# Tuning a minibinder against a bacterial HEAT repeat protein

The starting design is a 91-residue helical minibinder aimed at a bacterial HEAT repeat domain-containing protein.

Target: MTDSEIVNSKLLQDANIIVNNIYDLVNTKEAYPEAIHVLIGLIEEINDFNIKQGIVRALTVKEAKGKANYTLLKEYNKYNKSFSPQIESYCWAIGNAFTVIIQNNDFEDILEIIQDKQNGISRQMFIMALAKLPKRKMEAEDSLIDLLDDEAVILQTLYTLSRYKAQKAIPKIEMLLKNSNPFIQKVAQKSLAKFK

Starting design: MDLDELERSVYELMLEMAFELDEDMNPKTLEKILKKLKKGRKTLMKELEKEKKKGEGDEEFIEVLLRNIFKFLNAIDYVQQRIAGLLREEN

In silico complex, binder last:
């Protein structure tokens, strides 16, 4: 059986859901709380990263909040050092799932992820997910300001600092208005406009 | 094809969406962006297949093409997720 067939079979058997493939669940209008635990159990069995990413995308829903978090962080930490473009995209998708499912008790794990430069661009959406934890602003603020020096994540960092209205960051964001890259200048301008 | 310029355009679009989606981006704009992203990814897939059909394709160029294909996939998935989020909120 292919990994796609394994997923389809388990969704039918254990959740009463008929799909042609996992991507039939991605970005649907209807909730599927009965599938959440099935998908969480499957993601560690599946070897095909296209199918694994489909599972992550299907778990990027409010009904997975608090249920998928541990397993998705475990998956991230297993693959986060890979140089494969496909596996990097899978790790990026996990960060994107946290923009939907993040809980306060994820904060410390996410902070550790974004501080590790070896994680590369897969940190981008974890940084944006921190904007959903405004009560943790003071704890995240200094790390985010330091990340303004990291071109892999500078754009997402500017976004989250703007959402926090982190006044401490303003002098460093203002320095970016003189950056040699015109695109960074533009984003710094948009970021500062949000502080008003 | 200027891959550096294309990559910059994808990140520009994603970030403009992030800043403006907090300010309420309408579904017509999201669908227009999605069509552009899908077309860009399809073009890169065609370039990848052309390079793979060469008996001795350039491995570094293949890796650059793959990285950009996945960046477009990430952007497409992000836009689709935003559209789906709007639809779920209506219910």
């Amino acid at each position: 059986m292919t990994d796609s067939e394994i997923v389809n079979s388990k969704l039918l058997q254990d959740a009463n859901i008929i799909v042609n493939n996992i991507y039939d669940l991605v970005n649907t209008k209807e909730a599927y709380p009965e599938a959440i635990h099935v998908l969480i159990g499957l993601i560690e069995e599946i070897n095909d990263f296209n199918i694994k990413q489909g599972i992550v995308r299907a778990l990027t829903v409010k009904e997975a909040k608090g249920k998928a978090n541990y397993t998705l962080l475990k998956e991230y930490n297993k693959y986060n050092k890979s140089f494969s473009p496909q596996i990097e995209s899978y790790c990026w998708a996990i960060g994107n799932a946290f923009t939907v499912i993040i809980q306060n008790n994820d904060f410390e794990d996410i902070l550790e992820i974004i501080q590790d430069k070896q994680n590369g661009i897969s940190r981008q959406m974890f940084i944006m997910a921190l904007a959903k934890l405004p009560k943790r602003k003071m704890e995240a603020e200094d790390s985010l300001i330091d990340l303004l020096d990291d071109e892999a994540v500078i754009l997402q960092t500017l976004y989250t600092l703007s959402r926090y209205k982190a006044q401490k960051a303003i002098p460093k964001i203002e320095m970016l208005l003189k950056n040699s890259n015109p695109f960074i200048q533009k984003v710094a301008q948009k970021s500062l406009a949000k502080f008003k | 094809m200027d891959l550096d310029e294309l990559e910059r355009s994808v990140y520009e679009l994603m970030l403009e969406m992030a800043f403006e989606l907090d300010e309420d981006m309408n579904p017509k704009t999201l669908e227009k962006i999605l069509k552009k992203l899908k077309k860009g990814r399809k073009t890169l897939m065609k370039e990848l297949e052309k390079e793979k059909k060469k008996g001795e394709g350039d491995e570094e160029f293949i890796e650059v093409l793959l990285r950009n294909i996945f960046k477009f996939l990430n952007a497409i998935d992000y836009v689709q997720q935003r559209i789906a989020g709007l639809l779920r909120e209506e219910n």

The binder's first helix lies along a largely hydrophobic target patch that includes Leu155, Tyr159, Phe183 and Val187. Its third helix crosses a more polar surface, running from target Pro85 past Asn96 and Arg57 to the loop around Lys29.

All structures and binding effects here are computed, so however plausible, they remain unmeasured predictions. Each trial alters the reference, meaning the best design so far.

## Trial 1: R88M

Compared with the reference, does R88M improve binding?

Prediction: No, binding declines. Binder Arg88 forms a salt bridge with target Glu63, hydrogen-bonds to the backbone of Thr28 and Glu30, and rests against Lys29 and Val61. Methionine only grazes Lys29, probably because it lacks the charge and hydrogen-bond donors that hold arginine there.

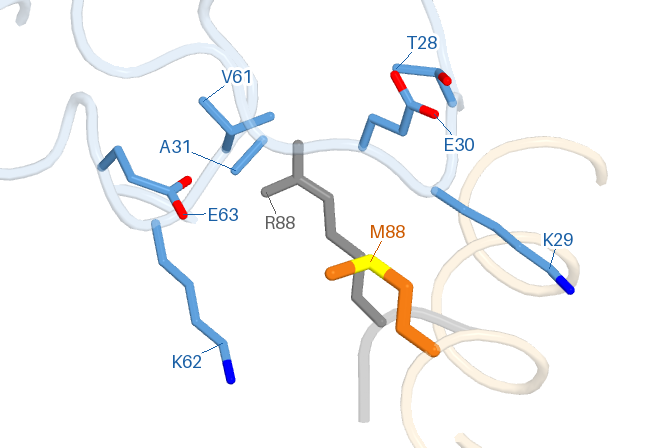
R88M near target Thr28, Lys29, Glu30 and Glu63, with the old side chain gray, the new one orange and target residues blue. Dashes in these pictures mark polar contacts in a single prediction; only those that persist from model to model count as bonds in the text.

## Trial 2: F19V/F70L/R88L

Would F19V/F70L/R88L be expected to raise or lower binding?

Prediction: Lower it sharply, most likely. In the reference, binder Phe19 nestles among target Leu158, Tyr159, Val187 and Lys190, Phe70 covers target Pro85, Gln86 and Ser89, and Arg88 holds its polar network. The variant has no reliable placement on the target. Losing two rings and a charge may be too much, but the blame cannot be divided.

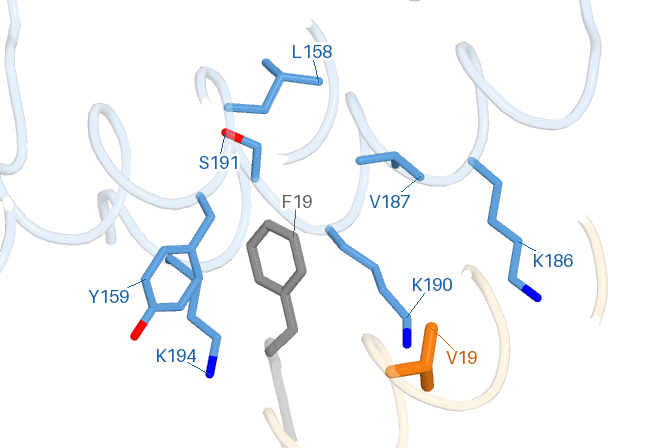
F19V, overlaid on the reference's pose, near target Leu158, Tyr159, Val187 and Lys190.

## Trial 3: Q81W

Does Q81W give better affinity than the reference has?

Prediction: No, far poorer affinity. Binder Gln81, on the third helix, hydrogen-bonds to target Asn96. With tryptophan there, the model cannot settle on a binding arrangement, which suggests that the large, rigid ring does not fit.

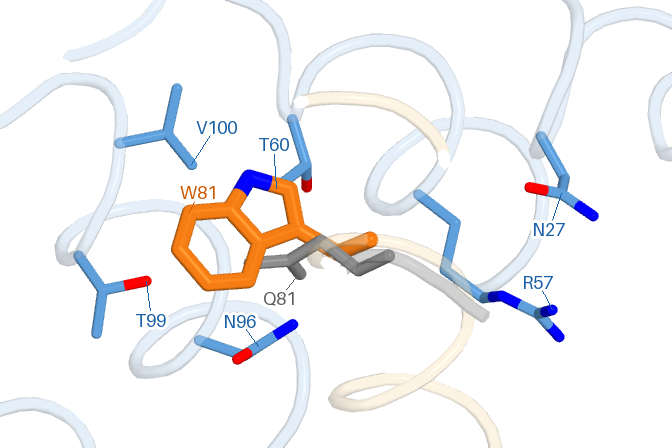
Q81W near target Arg57, Thr60 and Asn96.

## Trial 4: Q81V

Is binding improved with Q81V?

Prediction: Yes, it improves. Valine gives up the hydrogen bond to target Asn96 and sits against Thr60, while binder Asp77 picks up a bond to Asn96. Binder Arg88 also gains a hydrogen bond, though Arg67 and Ala84 each lose a contact. A compact nonpolar group seems to suit this spot. Q81V is carried forward.

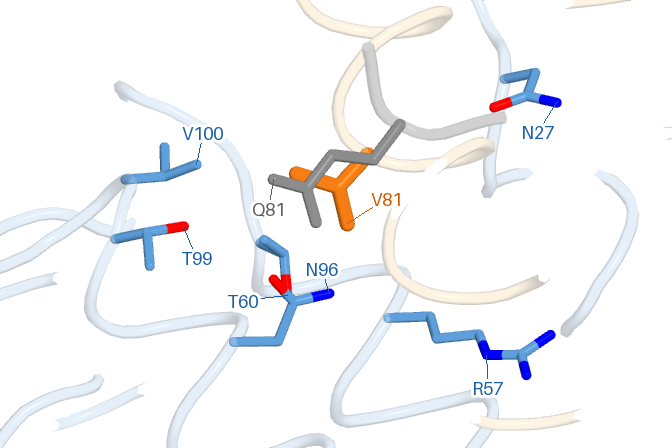
Q81V near target Arg57, Thr60 and Asn96.

## Trial 5: D77Y

Relative to the new reference, should D77Y raise or lower binding?

Prediction: Lower it, most likely. Binder Asp77 pairs with positively charged target Arg57 and hydrogen-bonds to Asn96. Tyrosine only leans on Arg57. Binder Arg67 and Ala84 recover their contacts, but these apparently cannot replace the polar interactions.

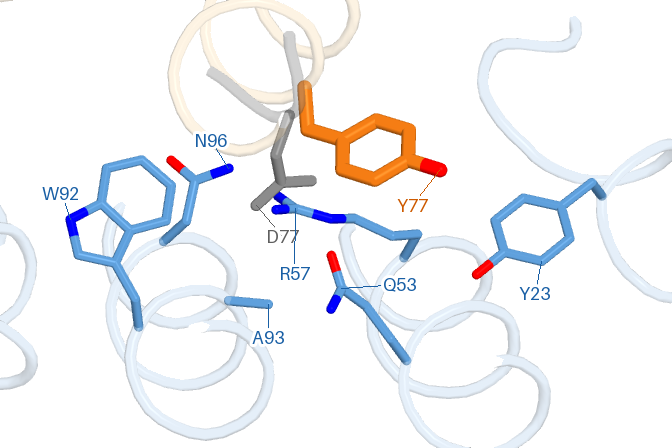
D77Y near target Gln53, Arg57 and Asn96.

## Trial 6: Y11F/F70Y/Q80N

Does Y11F/F70Y/Q80N give the binder better affinity?

Prediction: Yes, better affinity. Binder Tyr11 has no stable contact in the reference, whereas phenylalanine meets target Leu155, Phe183 and Val187, nonpolar partners that plausibly prefer a ring without a hydroxyl. Binder Tyr70 keeps the contacts of Phe70. Shortening binder Gln80 to asparagine trades target Val26 and Arg57 for a hydrogen bond to Asn27. No substitution can be credited alone, and all three are carried forward.

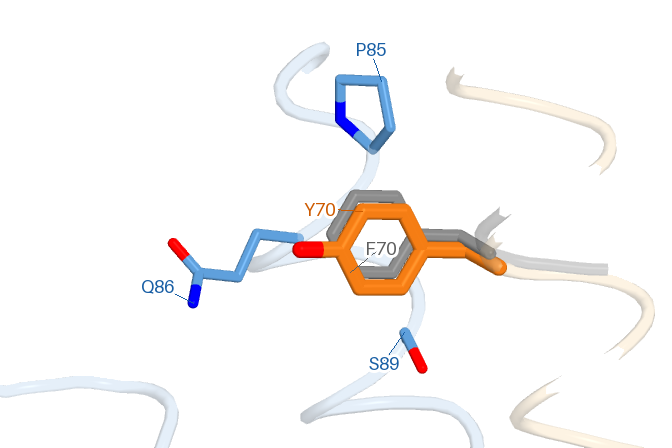
F70Y near target Pro85, Gln86 and Ser89.

## Trial 7: A18V

Does the A18V version bind better than the reference?

Prediction: Yes, binding improves. Binder Ala18, on the first helix, touches only target Tyr159. Valine also reaches Met128 and Leu155, probably filling spare hydrophobic space. Nearby, binder Phe19 gains contact with target Leu155 as Phe11 loses it, and binder Asp22 gains a hydrogen bond to target Tyr159. A18V is kept.

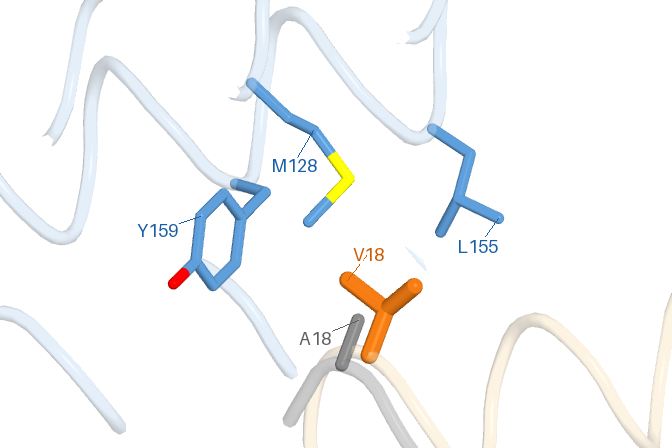
A18V near target Met128, Leu155 and Tyr159.

## Trial 8: M14Q

Would M14Q be expected to strengthen or weaken binding?

Prediction: Weaken it, most likely. Methionine and glutamine at binder position 14 both just brush target Leu155, and binder Glu23 even gains a salt bridge with target Lys194. The contacts do not explain the decline, though a polar amide may sit poorly beside the hydrophobic patch.

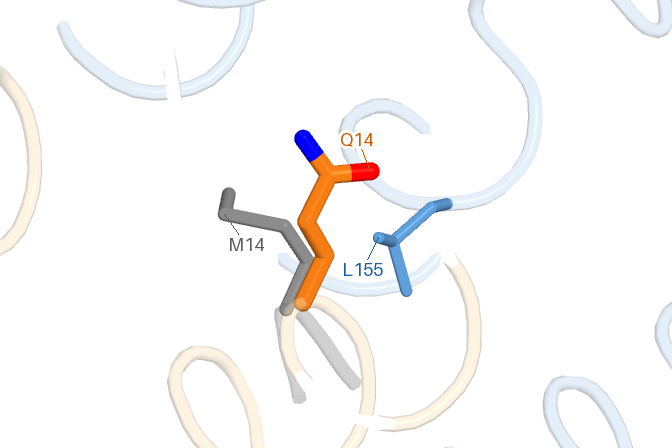
M14Q near target Leu155.

## Trial 9: L21M

Does L21M offer better affinity than the reference?

Prediction: No, poorer affinity. Neither leucine nor methionine at binder position 21 makes lasting contact with the target. A few interactions appear elsewhere, including a salt bridge from binder Glu12 to target Lys186, so the contacts leave this loss unexplained.

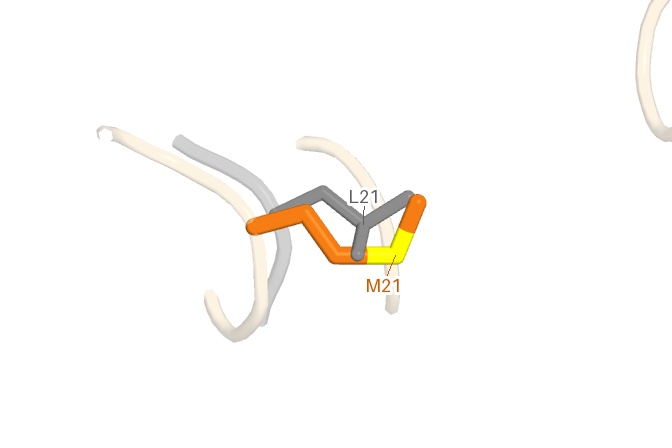
L21M, with no target residue close enough to be drawn.

## Trial 10: L15A

Is binding any better with L15A?

Prediction: No, it is on a par. Binder Leu15 lies against target Leu155, Lys186, Val187 and Lys190, and alanine retains only Leu155. The lost packing seems to matter little, perhaps because binder Phe11 and Phe19 cover much of the same surface.

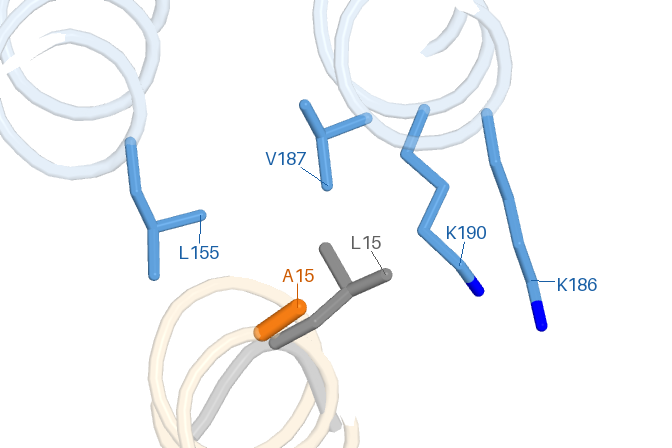
L15A near target Leu155, Lys186, Val187 and Lys190.

## Trial 11: A84V

Should A84V raise or lower binding?

Prediction: Neither; it likely leaves binding unchanged. Binder Ala84, late in the third helix, skims target Arg57, while valine rests against Asn27. This polar neighbor probably offers little reward for extra hydrophobic bulk.

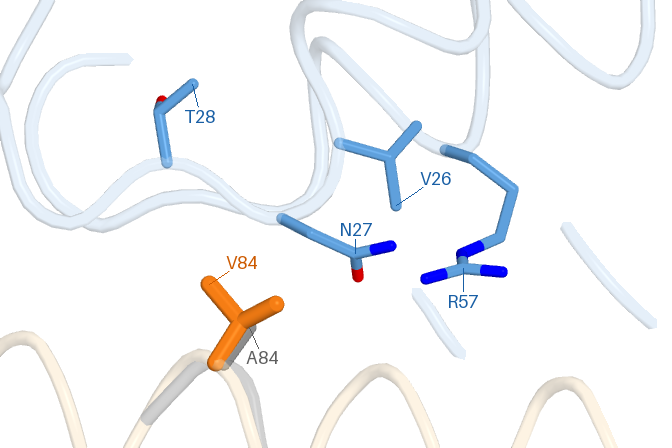
A84V near target Asn27 and Arg57.

## Trial 12: D77Y

Does D77Y give better affinity on the current reference?

Prediction: No, poorer affinity again. Binder Asp77 now hydrogen-bonds to target Gln53, touches Arg57 and makes a backbone hydrogen bond with Asn96. Tyrosine keeps the first two partners but loses Asn96. That link disappears in both D77Y trials, making it a plausible shared cause.

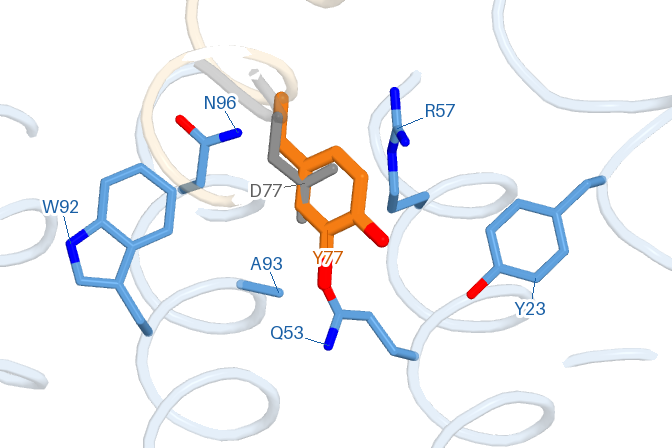
D77Y near target Gln53, Arg57 and Asn96.

## Trial 13: L15I

Compared with the reference, does L15I improve binding?

Prediction: No, binding is about level. Isoleucine preserves the binder's contacts with target Leu155, Val187 and Lys190, dropping only Lys186. Together with L15A, this suggests that position 15 tolerates aliphatic side chains of varied size and shape.

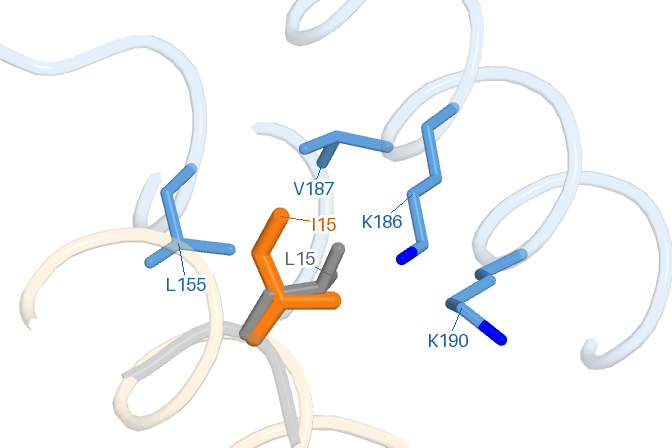
L15I near target Leu155, Lys186, Val187 and Lys190.

## Trial 14: V81Y

Would V81Y be expected to raise or lower binding?

Prediction: Lower it greatly, most likely. Binder Val81 fits against target Arg57 and Thr60. Tyrosine keeps Thr60 and reaches Val100 but leaves Arg57, and binder Asp77 loses its backbone hydrogen bond with target Asn96. As with tryptophan, the ring seems too bulky and may disturb the seating of the helix.

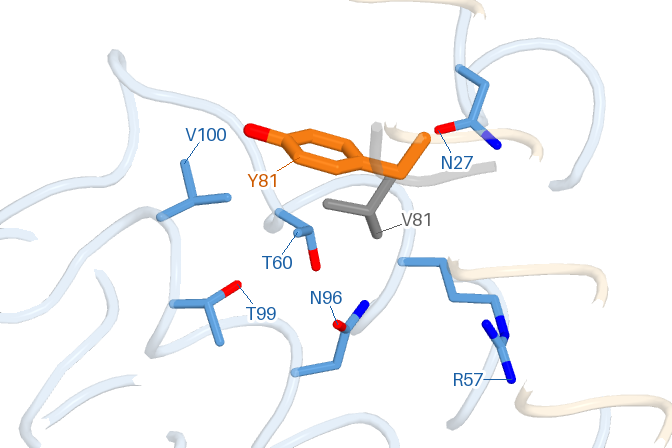
V81Y near target Arg57, Thr60, Asn96 and Val100.

## Trial 15: E90N

Does E90N give better affinity than the reference has?

Prediction: No, about equal affinity. Binder Glu90, at the end of the third helix, forms a salt bridge with target Lys29, while asparagine finds no consistent partner. A charge pair at this edge is probably exposed to water and worth little.

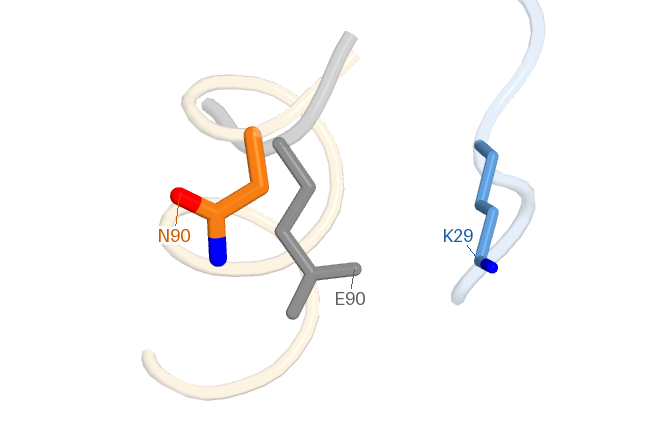
E90N near target Lys29.

## What this target wants

The best design is the one from trial 7, carrying Y11F/A18V/F70Y/Q80N/Q81V. It is predicted to bind far better than the starting design, with a confidently modelled interface.

Final design: MDLDELERSVFELMLEMVFELDEDMNPKTLEKILKKLKKGRKTLMKELEKEKKKGEGDEEFIEVLLRNIYKFLNAIDYVNVRIAGLLREEN

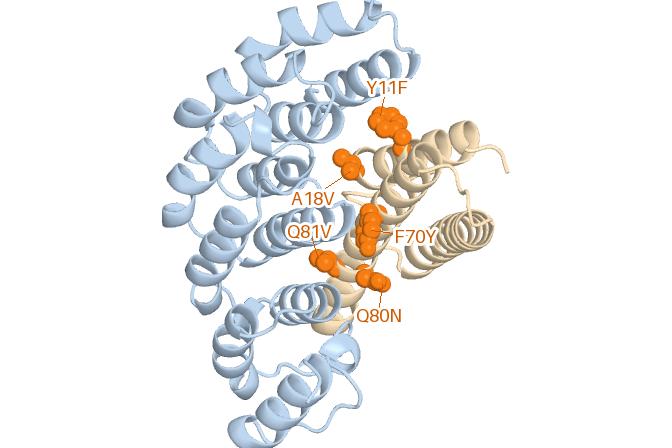
The final complex, with the target pale blue, the binder pale orange and side chains that differ from the start as orange spheres.

On the binder's first helix, the predictions favor nonpolar coverage of the target's Leu155, Tyr159 and Val187 patch, with valine at 18 flanked by phenylalanines at 11 and 19. The evidence for valine is direct, whereas the two rings are tested only in combinations. Binder Glu20 and Asp22, both untested, border this patch with salt bridges to target Lys190 and Arg163.

On the third helix, the predictions favor aspartate at 77 for target Arg57 and Asn96, compact valine at 81 against target Thr60, and arginine at 88 for target Glu63 and the nearby loop backbone. An aromatic ring at 70 covers target Pro85 in both the first and final designs.

Binder positions 15, 84 and 90 tolerate the substitutions tried. The changes to avoid, by these predictions, are large rings at 81, tyrosine at 77, removal of the charge at 88 and, for less clear reasons, glutamine at 14 and methionine at 21.